# A minibinder for O-succinylhomoserine (thiol)-lyase

The target is O-succinylhomoserine (thiol)-lyase from the Chlorella clade, possibly a single domain of it.

Target sequence: MASGGDSALKKLTITVGAANGHGVHALLPSEPAVCVVEVPGAQQARGQTKPGRQDKGGTQWGDSLEFEYEGGTPRALHVEVHGQLHGGAVDDLVGAGDVDLHEVLERGTKQVVEVTLTKGGRELGAVELCIQHRAMPDKQLG

Starting binder: MEIEADIEQNDKYVLLFILVREEEDGEEKEFYFKGVYYDGKLTFYYNGEEVGEEAFKEAGMREARRYEQLFYFYLLFFLFLVSLLQ

The two are predicted to dock like this:
């Protein structure tokens, strides 16, 4: 049971939609992929999707990752998409990207963004995220 | 027709990536080649399916046509890097 009024626990929900790749690191239908999201400042700052569903347009997940934090809203979100080879022992990084959460969340508490995935300075794909910010209920007992 | 390639390595593995793209009005064909050296094992993939080395080379020569020498260069360079890790 949470104490009310002393520290609001907040939640950032990241729903990972679809990713595609362009060029040499494109995601292939037979290669499992996972999406890793990191939110510095959250209590458990790293989350990962299950392996996605491949189709002719790329990889789709639909997974929601939740990040809980106290105090100020996290400023940044880092996302990576990884193809898995040899059961995950060999990492085929498609690319990585960052989101300025301060800028995104100023527009509203639920935003859909497309994050460009880069690797070695090259744009190699994109991933769609739905970013939702919500203060968890403050249970004031009084 | 285009060819793109990338080679990555660290202290655990060496990776080869080659994409051959055939350009036609209203139609595009893509052929993906990957080589993986990990834990002493050399594995090749063609369009996401594991294939033998011979099949990999045959597919590369067939699909890379005008760029077959460049395809072979990337393959040989990958194998050279593999030899340094052994």
């Amino acid at each position: 049971m949470a104490s009310g009024g002393d520290s609001a626990l907040k939640k950032l929900t990241i729903t990972v939609g679809a990713a595609n790749g362009h060029g040499v690191h494109a995601l292939l239908p037979s290669e499992p992929a996972v999406c890793v999201v990191e939110v510095p400042g959250a209590q458990q700052a790293r989350g990962q999707t299950k392996p996605g569903r491949q189709d002719k347009g790329g990889t789709q997940w639909g997974d929601s990752l939740e990040f809980e934090y106290e105090g100020g809203t996290p400023r940044a979100l880092h996302v990576e998409v990884h193809g898995q080879l040899h059961g995950g022992a060999v990492d085929d990084l498609v690319g990585a990207g960052d989101v300025d959460l301060h800028e995104v969340l100023e527009r509203g508490t639920k935003q859909v963004v497309e994050v460009t995935l880069t690797k070695g300075g090259r744009e190699l794909g994109a991933v769609e995220l739905c970013i939702q910010h919500r203060a968890m209920p403050d249970k004031q007992l009084g | 027709m285009e060819i793109e390639a990338d080679i990555e390595q660290n202290d655990k593995y060496v990776l080869l990536f080659i994409l051959v793209r055939e350009e036609e009005d209203g139609e595009e064909k893509e052929f993906y080649f990957k080589g993986v050296y990990y834990d002493g094992k050399l594995t090749f993939y063609y369009n996401g399916e594991e294939v033998g080395e011979e099949a990999f080379k045959e597919a590369g020569m067939r699909e890379a046509r005008r760029y077959e020498q460049l395809f072979y260069f990337y393959l040989l360079f990958f194998l050279f890097l593999v030899s340094l890790l052994q």

All structures and binding changes described here are computed predictions, not laboratory measurements.

## The face of the binder's sheet

The first design makes the change L19N in the binder's second strand, where Leu19 rests against the target's Gly23 and Val24. It improves predicted affinity and becomes the incumbent, the design on which later changes are built. Asn19 hydrogen-bonds to the target's His22, and the pose shifts, bringing binder Leu15 against target Asp92. The gain may come from this repositioning as much as from the new bond.

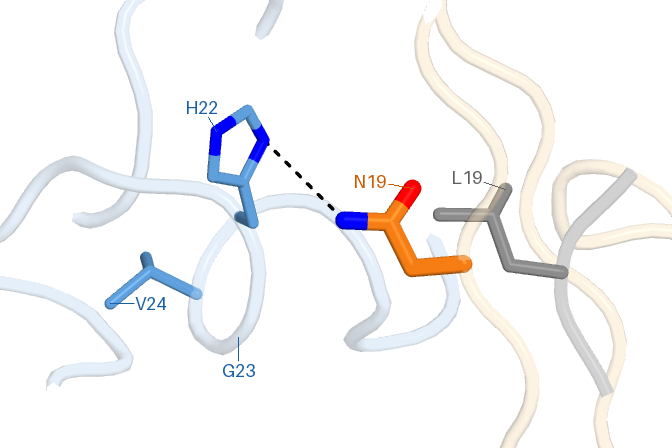
L19N near target His22, Gly23 and Val24, with the old side chain gray, the new one orange and target residues blue. Here and below, any dashes link polar atoms that lie close in one sampled model; some don't hold up in repeat predictions, and the text doesn't count them.

Next come Y13L and V36I. Tyr13 lies on the target's Val90 and hydrogen-bonds to the Asp91 backbone, while Val36 only grazes target Leu85 and His86. Modelled binding moves sharply downward, and no reliable complex emerges. Leucine cannot make tyrosine's hydrogen bond, a plausible cause, although the bulkier Ile36 may contribute.

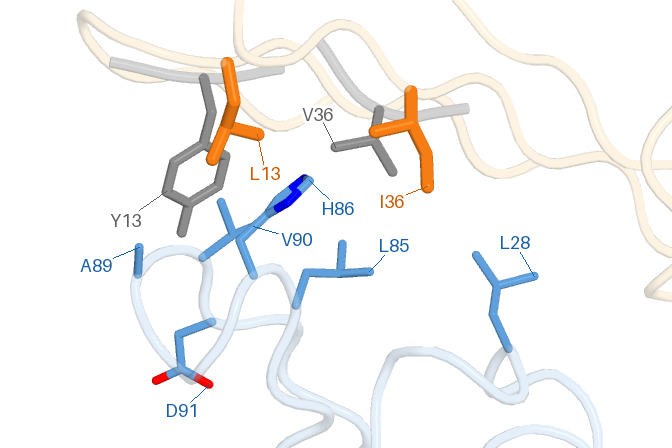
Y13L and V36I near target Leu85, His86, Val90 and Asp91.

K34S shortens a lysine that forms salt bridges with the target's Glu31 and Asp92 and a hydrogen bond to its Ala26 backbone. Versus the incumbent, it is predicted to bind far worse, with no dependable pose. Serine probably lacks both the reach and the charge to engage these acids.

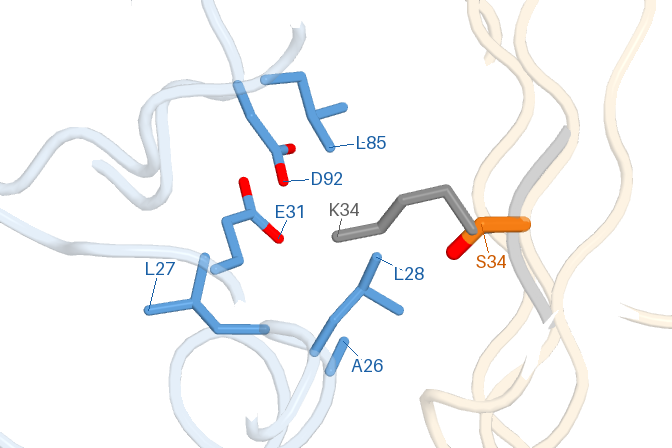
K34S, overlaid on the incumbent's pose, near target Ala26, Glu31 and Asp92.

E8K reverses a charge paired with the target's Lys119, and Y38L replaces a ring lying across target His86, Ala89 and Val90. Together they weaken predicted affinity. Lys8 finds a salt bridge with target Asp91, but Leu38 retains only His86. Uncovering Ala89 and Val90 may be the cost, though the two effects cannot be separated.

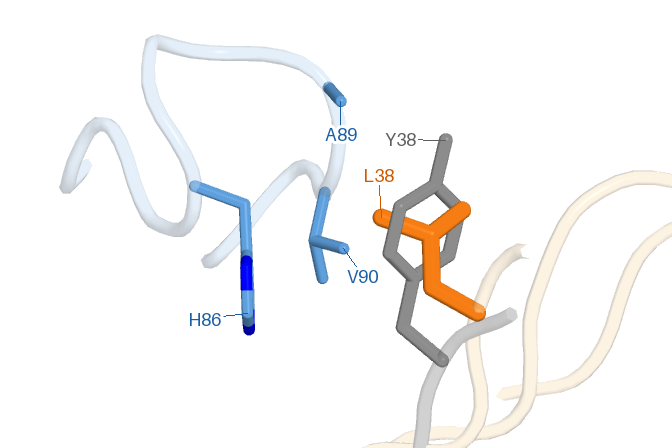
Y38L near target His86, Ala89 and Val90.

F17N removes a ring that touches the target's Ala26, while Y38K again replaces the tyrosine over His86, Ala89 and Val90. Computed binding moves strongly upward, making this the incumbent. Asn17 hydrogen-bonds to target Asp92, and Lys38 still covers Ala89 and Val90, presumably with its hydrocarbon stem. A polar partner for Asp92 is a plausible benefit, but this design alone cannot assign the credit.

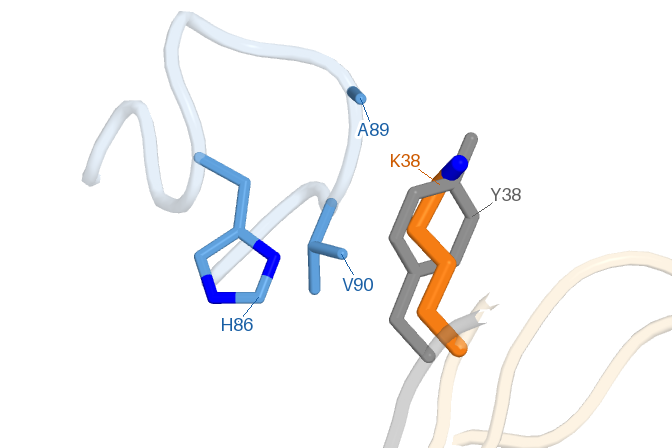
Y38K near target His86, Ala89 and Val90.

## Contacts around the target's Leu28, His86 and Asp92

Y45R and G48L alter Tyr45, which leans on the target's Leu28, and loop residue Gly48, which just brushes Leu28 and Pro29. This design is expected to bind worse than the incumbent. Leu48 packs against target Ala26 and Leu28, and Arg45 pairs with target Glu31, but binder Lys34 loses both Glu31 and Leu28. The arginine may simply compete with an established salt bridge.

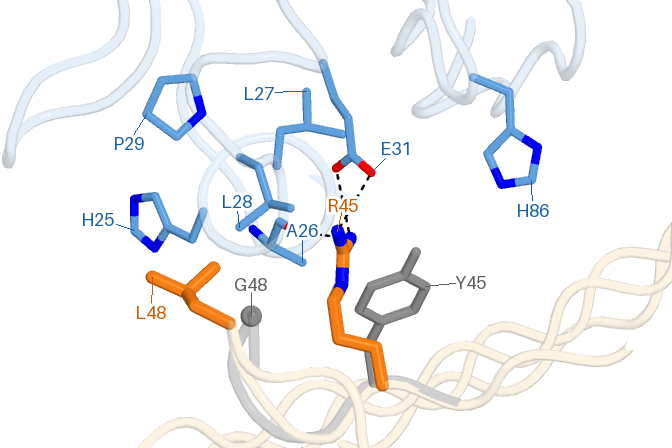
Y45R and G48L near target Ala26, Leu28, Pro29 and Glu31.

K38E reverses the charge of the side chain covering the target's Ala89 and Val90. It leaves predicted affinity about as it is, and Lys38 stays. Glu38 keeps that packing and hydrogen-bonds to target His86, while some contacts elsewhere disappear. Packing seems to matter more here than the sign of the charge.

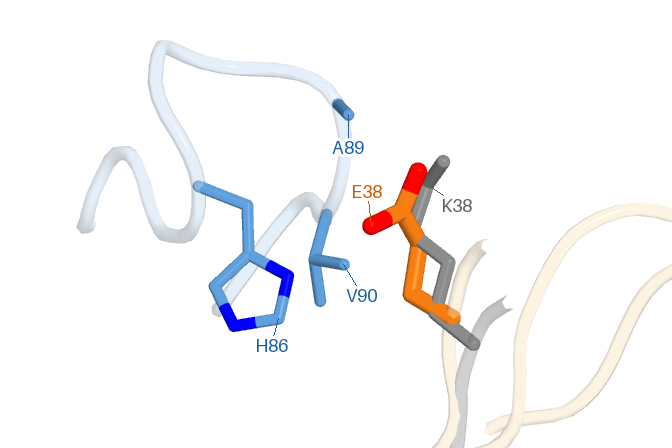
K38E near target His86, Ala89 and Val90.

N17K replaces the asparagine bonded to the target's Asp92. Modelled binding falls steeply. Lys17 makes a salt bridge with Asp92 and a hydrogen bond to target His25, but also approaches the like-charged target Lys119. The pose shifts, and the binder's first strand loses contacts with target Arg122 and Leu124. Extra length and repulsion probably outweigh the new ion pair.

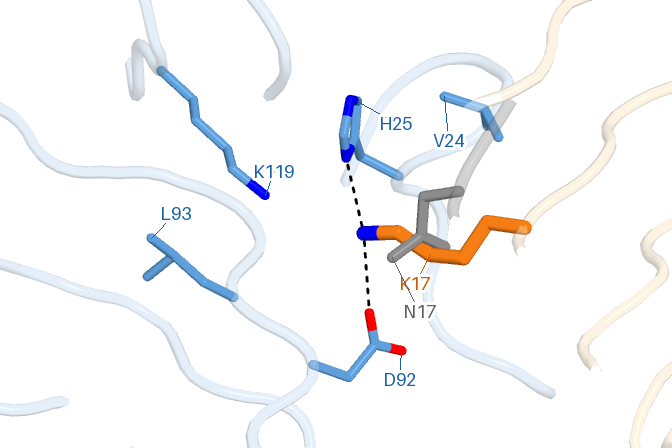
N17K near target His25, Asp92 and Lys119.

## The first strand and its neighbours

D6P and L15T change Asp6, which forms a salt bridge with the target's Lys119, and Leu15, which sits against target Val90 and Asp92. The variant is predicted to bind far worse than the incumbent and has no credible placement. Proline removes the charge and can distort a strand, while threonine offers less nonpolar surface; either could be responsible.

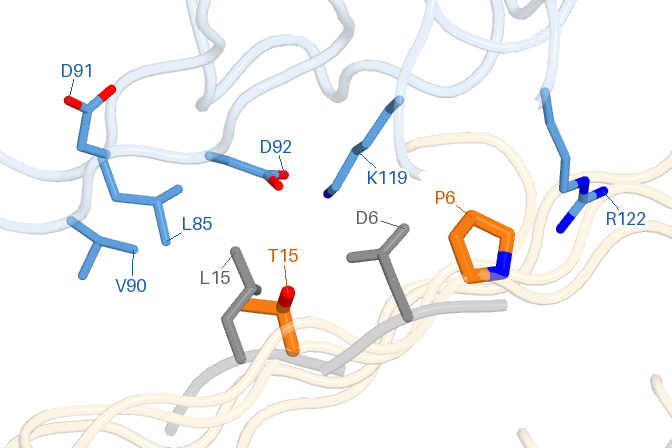
D6P and L15T near target Val90, Asp92 and Lys119.

L15D changes the same leucine, and E30D shortens a glutamate that touches the target's His22 and hydrogen-bonds to its His25. The pair greatly weakens predicted affinity, leaving the pose unresolved. A carboxylate beside the greasy Val90 and acidic Asp92 is a likely liability, although Asp30 may share the blame.

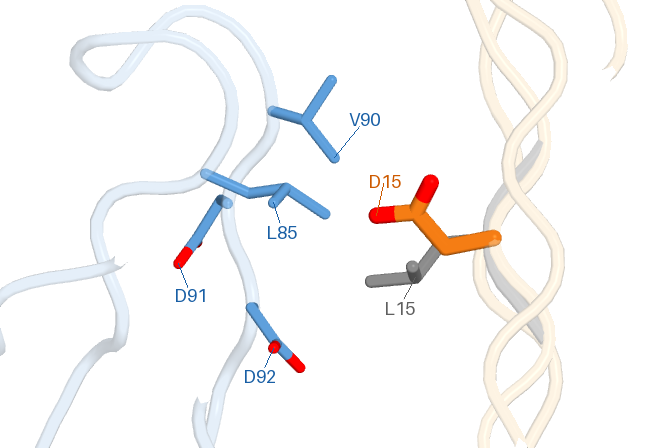
L15D, overlaid on the incumbent's pose, near target Val90, Asp91 and Asp92.

D6S and E30Q neutralize the binder acids facing the target's Lys119 and His25, respectively. Computed binding moves downward. Ser6 keeps a hydrogen bond to Lys119 in place of the salt bridge, Gln30 touches only target His22, and a backbone bond from binder Ile3 to target Arg122 disappears. The neutral substitutes appear to be weaker partners, though neither is tested alone.

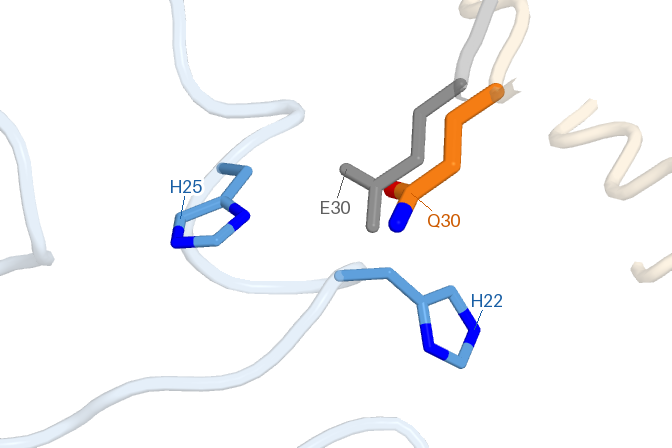
E30Q near target His22 and His25.

E4D shortens a glutamate that hydrogen-bonds to the target's His22 and rests on its Arg122 and Leu124. G48Y enlarges the loop glycine skimming target Leu28 and Pro29. This design is expected to bind better and becomes the incumbent. Asp4 keeps the old contacts and adds a salt bridge with Arg122. Tyr48 covers Leu28 and Pro29 and hydrogen-bonds to the target's His25 backbone, while binder Glu30 loses its bond to that histidine. Either change could supply the gain.

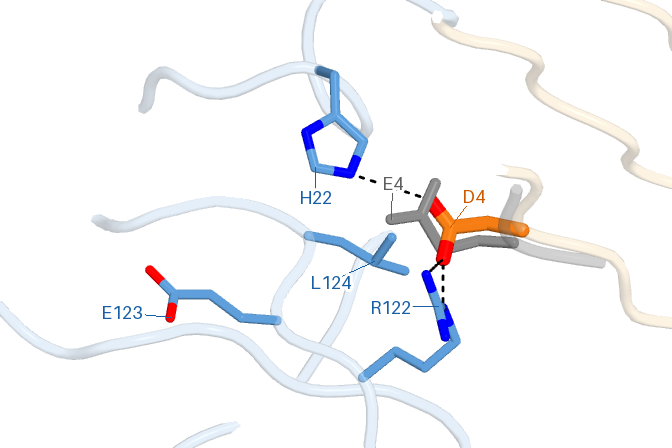
E4D near target His22, Arg122 and Leu124.

## The rim and centre of the interface

R21A trims an arginine in marginal contact with the target's His22, and Y45W enlarges the ring on target Leu28. Predicted affinity is essentially unchanged, and neither is kept. Ala21 remains marginal and Trp45 still meets Leu28, suggesting that the larger ring finds nothing more to grip.

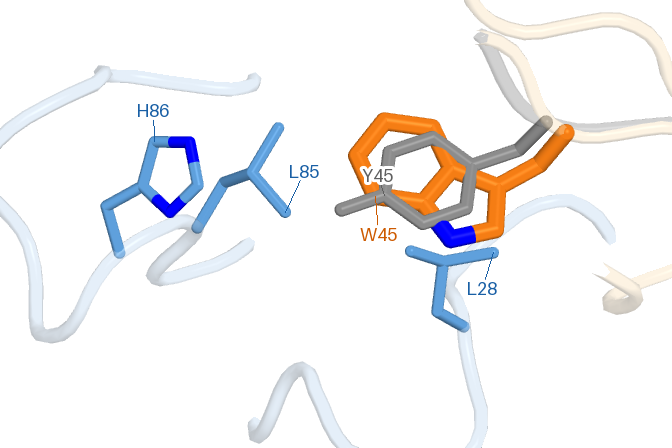
Y45W near target Leu28, Leu85 and His86.

E8P replaces a glutamate now scarcely touching the target's Lys119. It comes with K34S, at the lysine that meets target Leu28, Glu31 and Asp92. Modelled binding drops sharply, and no trustworthy complex forms. K34S did the same alone in an earlier background, so little can be learned about the proline.

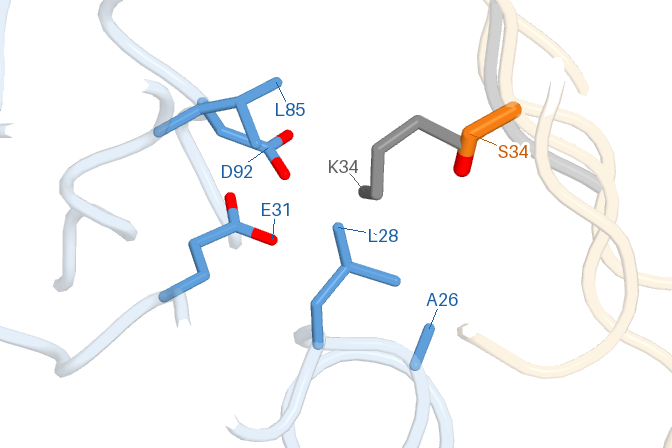
K34S, overlaid on the incumbent's pose, near target Leu28, Glu31 and Asp92.

E2K reverses a charge that has no steady partner on the target. It is predicted to bind about as well as the incumbent and is not adopted. Lys2 finds no lasting contact either, which probably explains the indifference.

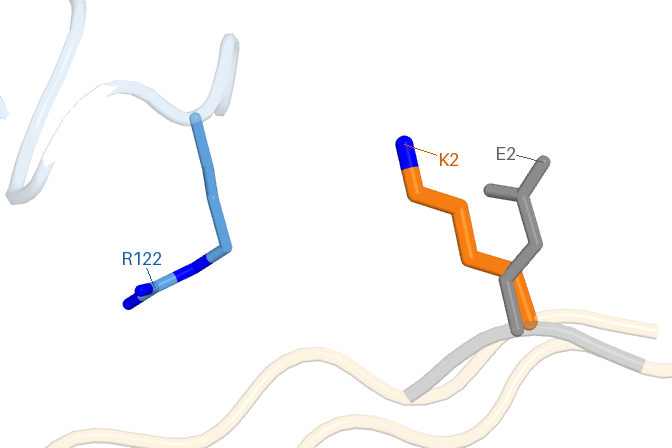
E2K near target Arg122.

N17F restores the original phenylalanine in place of the asparagine bonded to the target's Asp92. It greatly weakens predicted affinity. Phe17 packs against target Lys119, and both the Asp92 bond and binder Asp6's salt bridge to Lys119 are lost. This isolated reversal suggests that Asn17 contributed substantially to the earlier gain, and that the site suits a small, neutral hydrogen-bond donor.

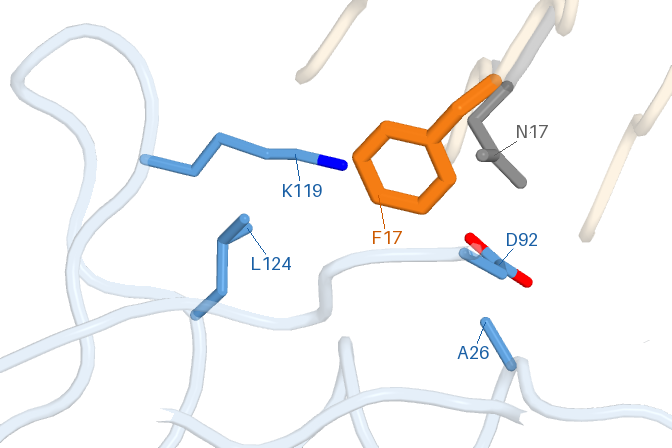
N17F near target Ala26, Asp92 and Lys119.

Y13L and Y45L replace the tyrosine on the target's Val90 and Asp91 and the one on its Leu28. Computed binding moves far downward, with no convincing pose. Both designs carrying Leu13 behave this way, which casts suspicion on that change without clearing Leu45.

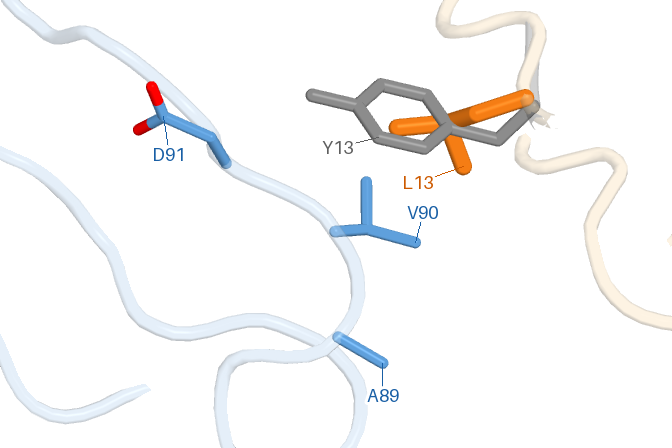
Y13L, overlaid on the incumbent's pose, near target Ala89, Val90 and Asp91.

Y13F removes the hydroxyl from the tyrosine bonded to the target's Asp91 backbone, and K34L removes the charge paired with target Glu31 and Asp92. Versus the incumbent, the design is expected to bind far worse, and its placement is uncertain. Losing the charge could suffice, as with serine, so the hydroxyl's own value remains unsettled.

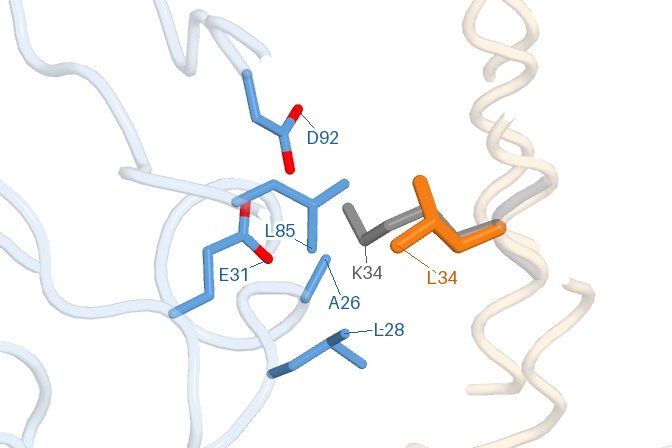
K34L, overlaid on the incumbent's pose, near target Leu28, Glu31 and Asp92.

## The assembled interface

The best design carries E4D, F17N, L19N, Y38K and G48Y. It is predicted to bind far better than the starting binder, through a confidently modelled interface.

Final binder: MEIDADIEQNDKYVLLNINVREEEDGEEKEFYFKGVYKDGKLTFYYNYEEVGEEAFKEAGMREARRYEQLFYFYLLFFLFLVSLLQ

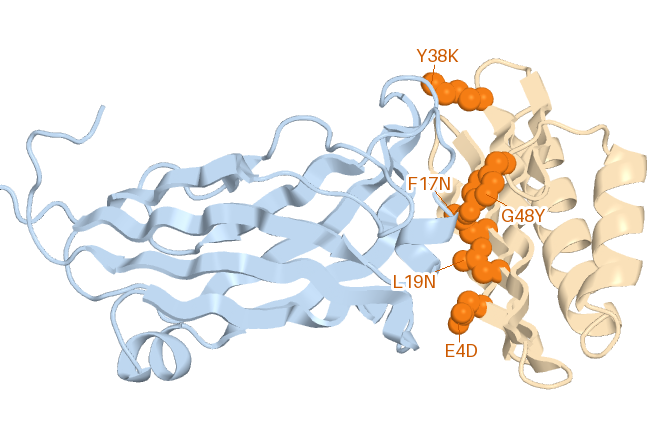
The whole final complex, with the target pale blue, the binder pale orange and side chains that differ from the start as orange spheres.

The predictions favor a binder that serves the target's Asp92 with a long, positive Lys34, which also reaches Glu31, and a small, neutral Asn17. Single changes support both choices. Around the target's Val90 they favor Tyr13 and the nonpolar Leu15, although these were only changed in pairs. Binder position 38 accepts either charge on a side chain that covers target Ala89 and Val90.

At the edges, the favored design places acids at binder positions 4 and 6, opposite target Arg122 and Lys119, and aromatic rings at 45 and 48, over target Leu28 and Pro29. Asparagine is preferred to leucine at 19, while 2 and 21 appear tolerant.

The predictions argue against removing the charge at binder position 34 or putting lysine or phenylalanine at 17. Less firmly, they discourage replacing Tyr13, making position 15 polar, or adding an arginine at 45 that competes for the target's Glu31. A new salt bridge is no assurance of better predicted binding when established contacts are lost along the way.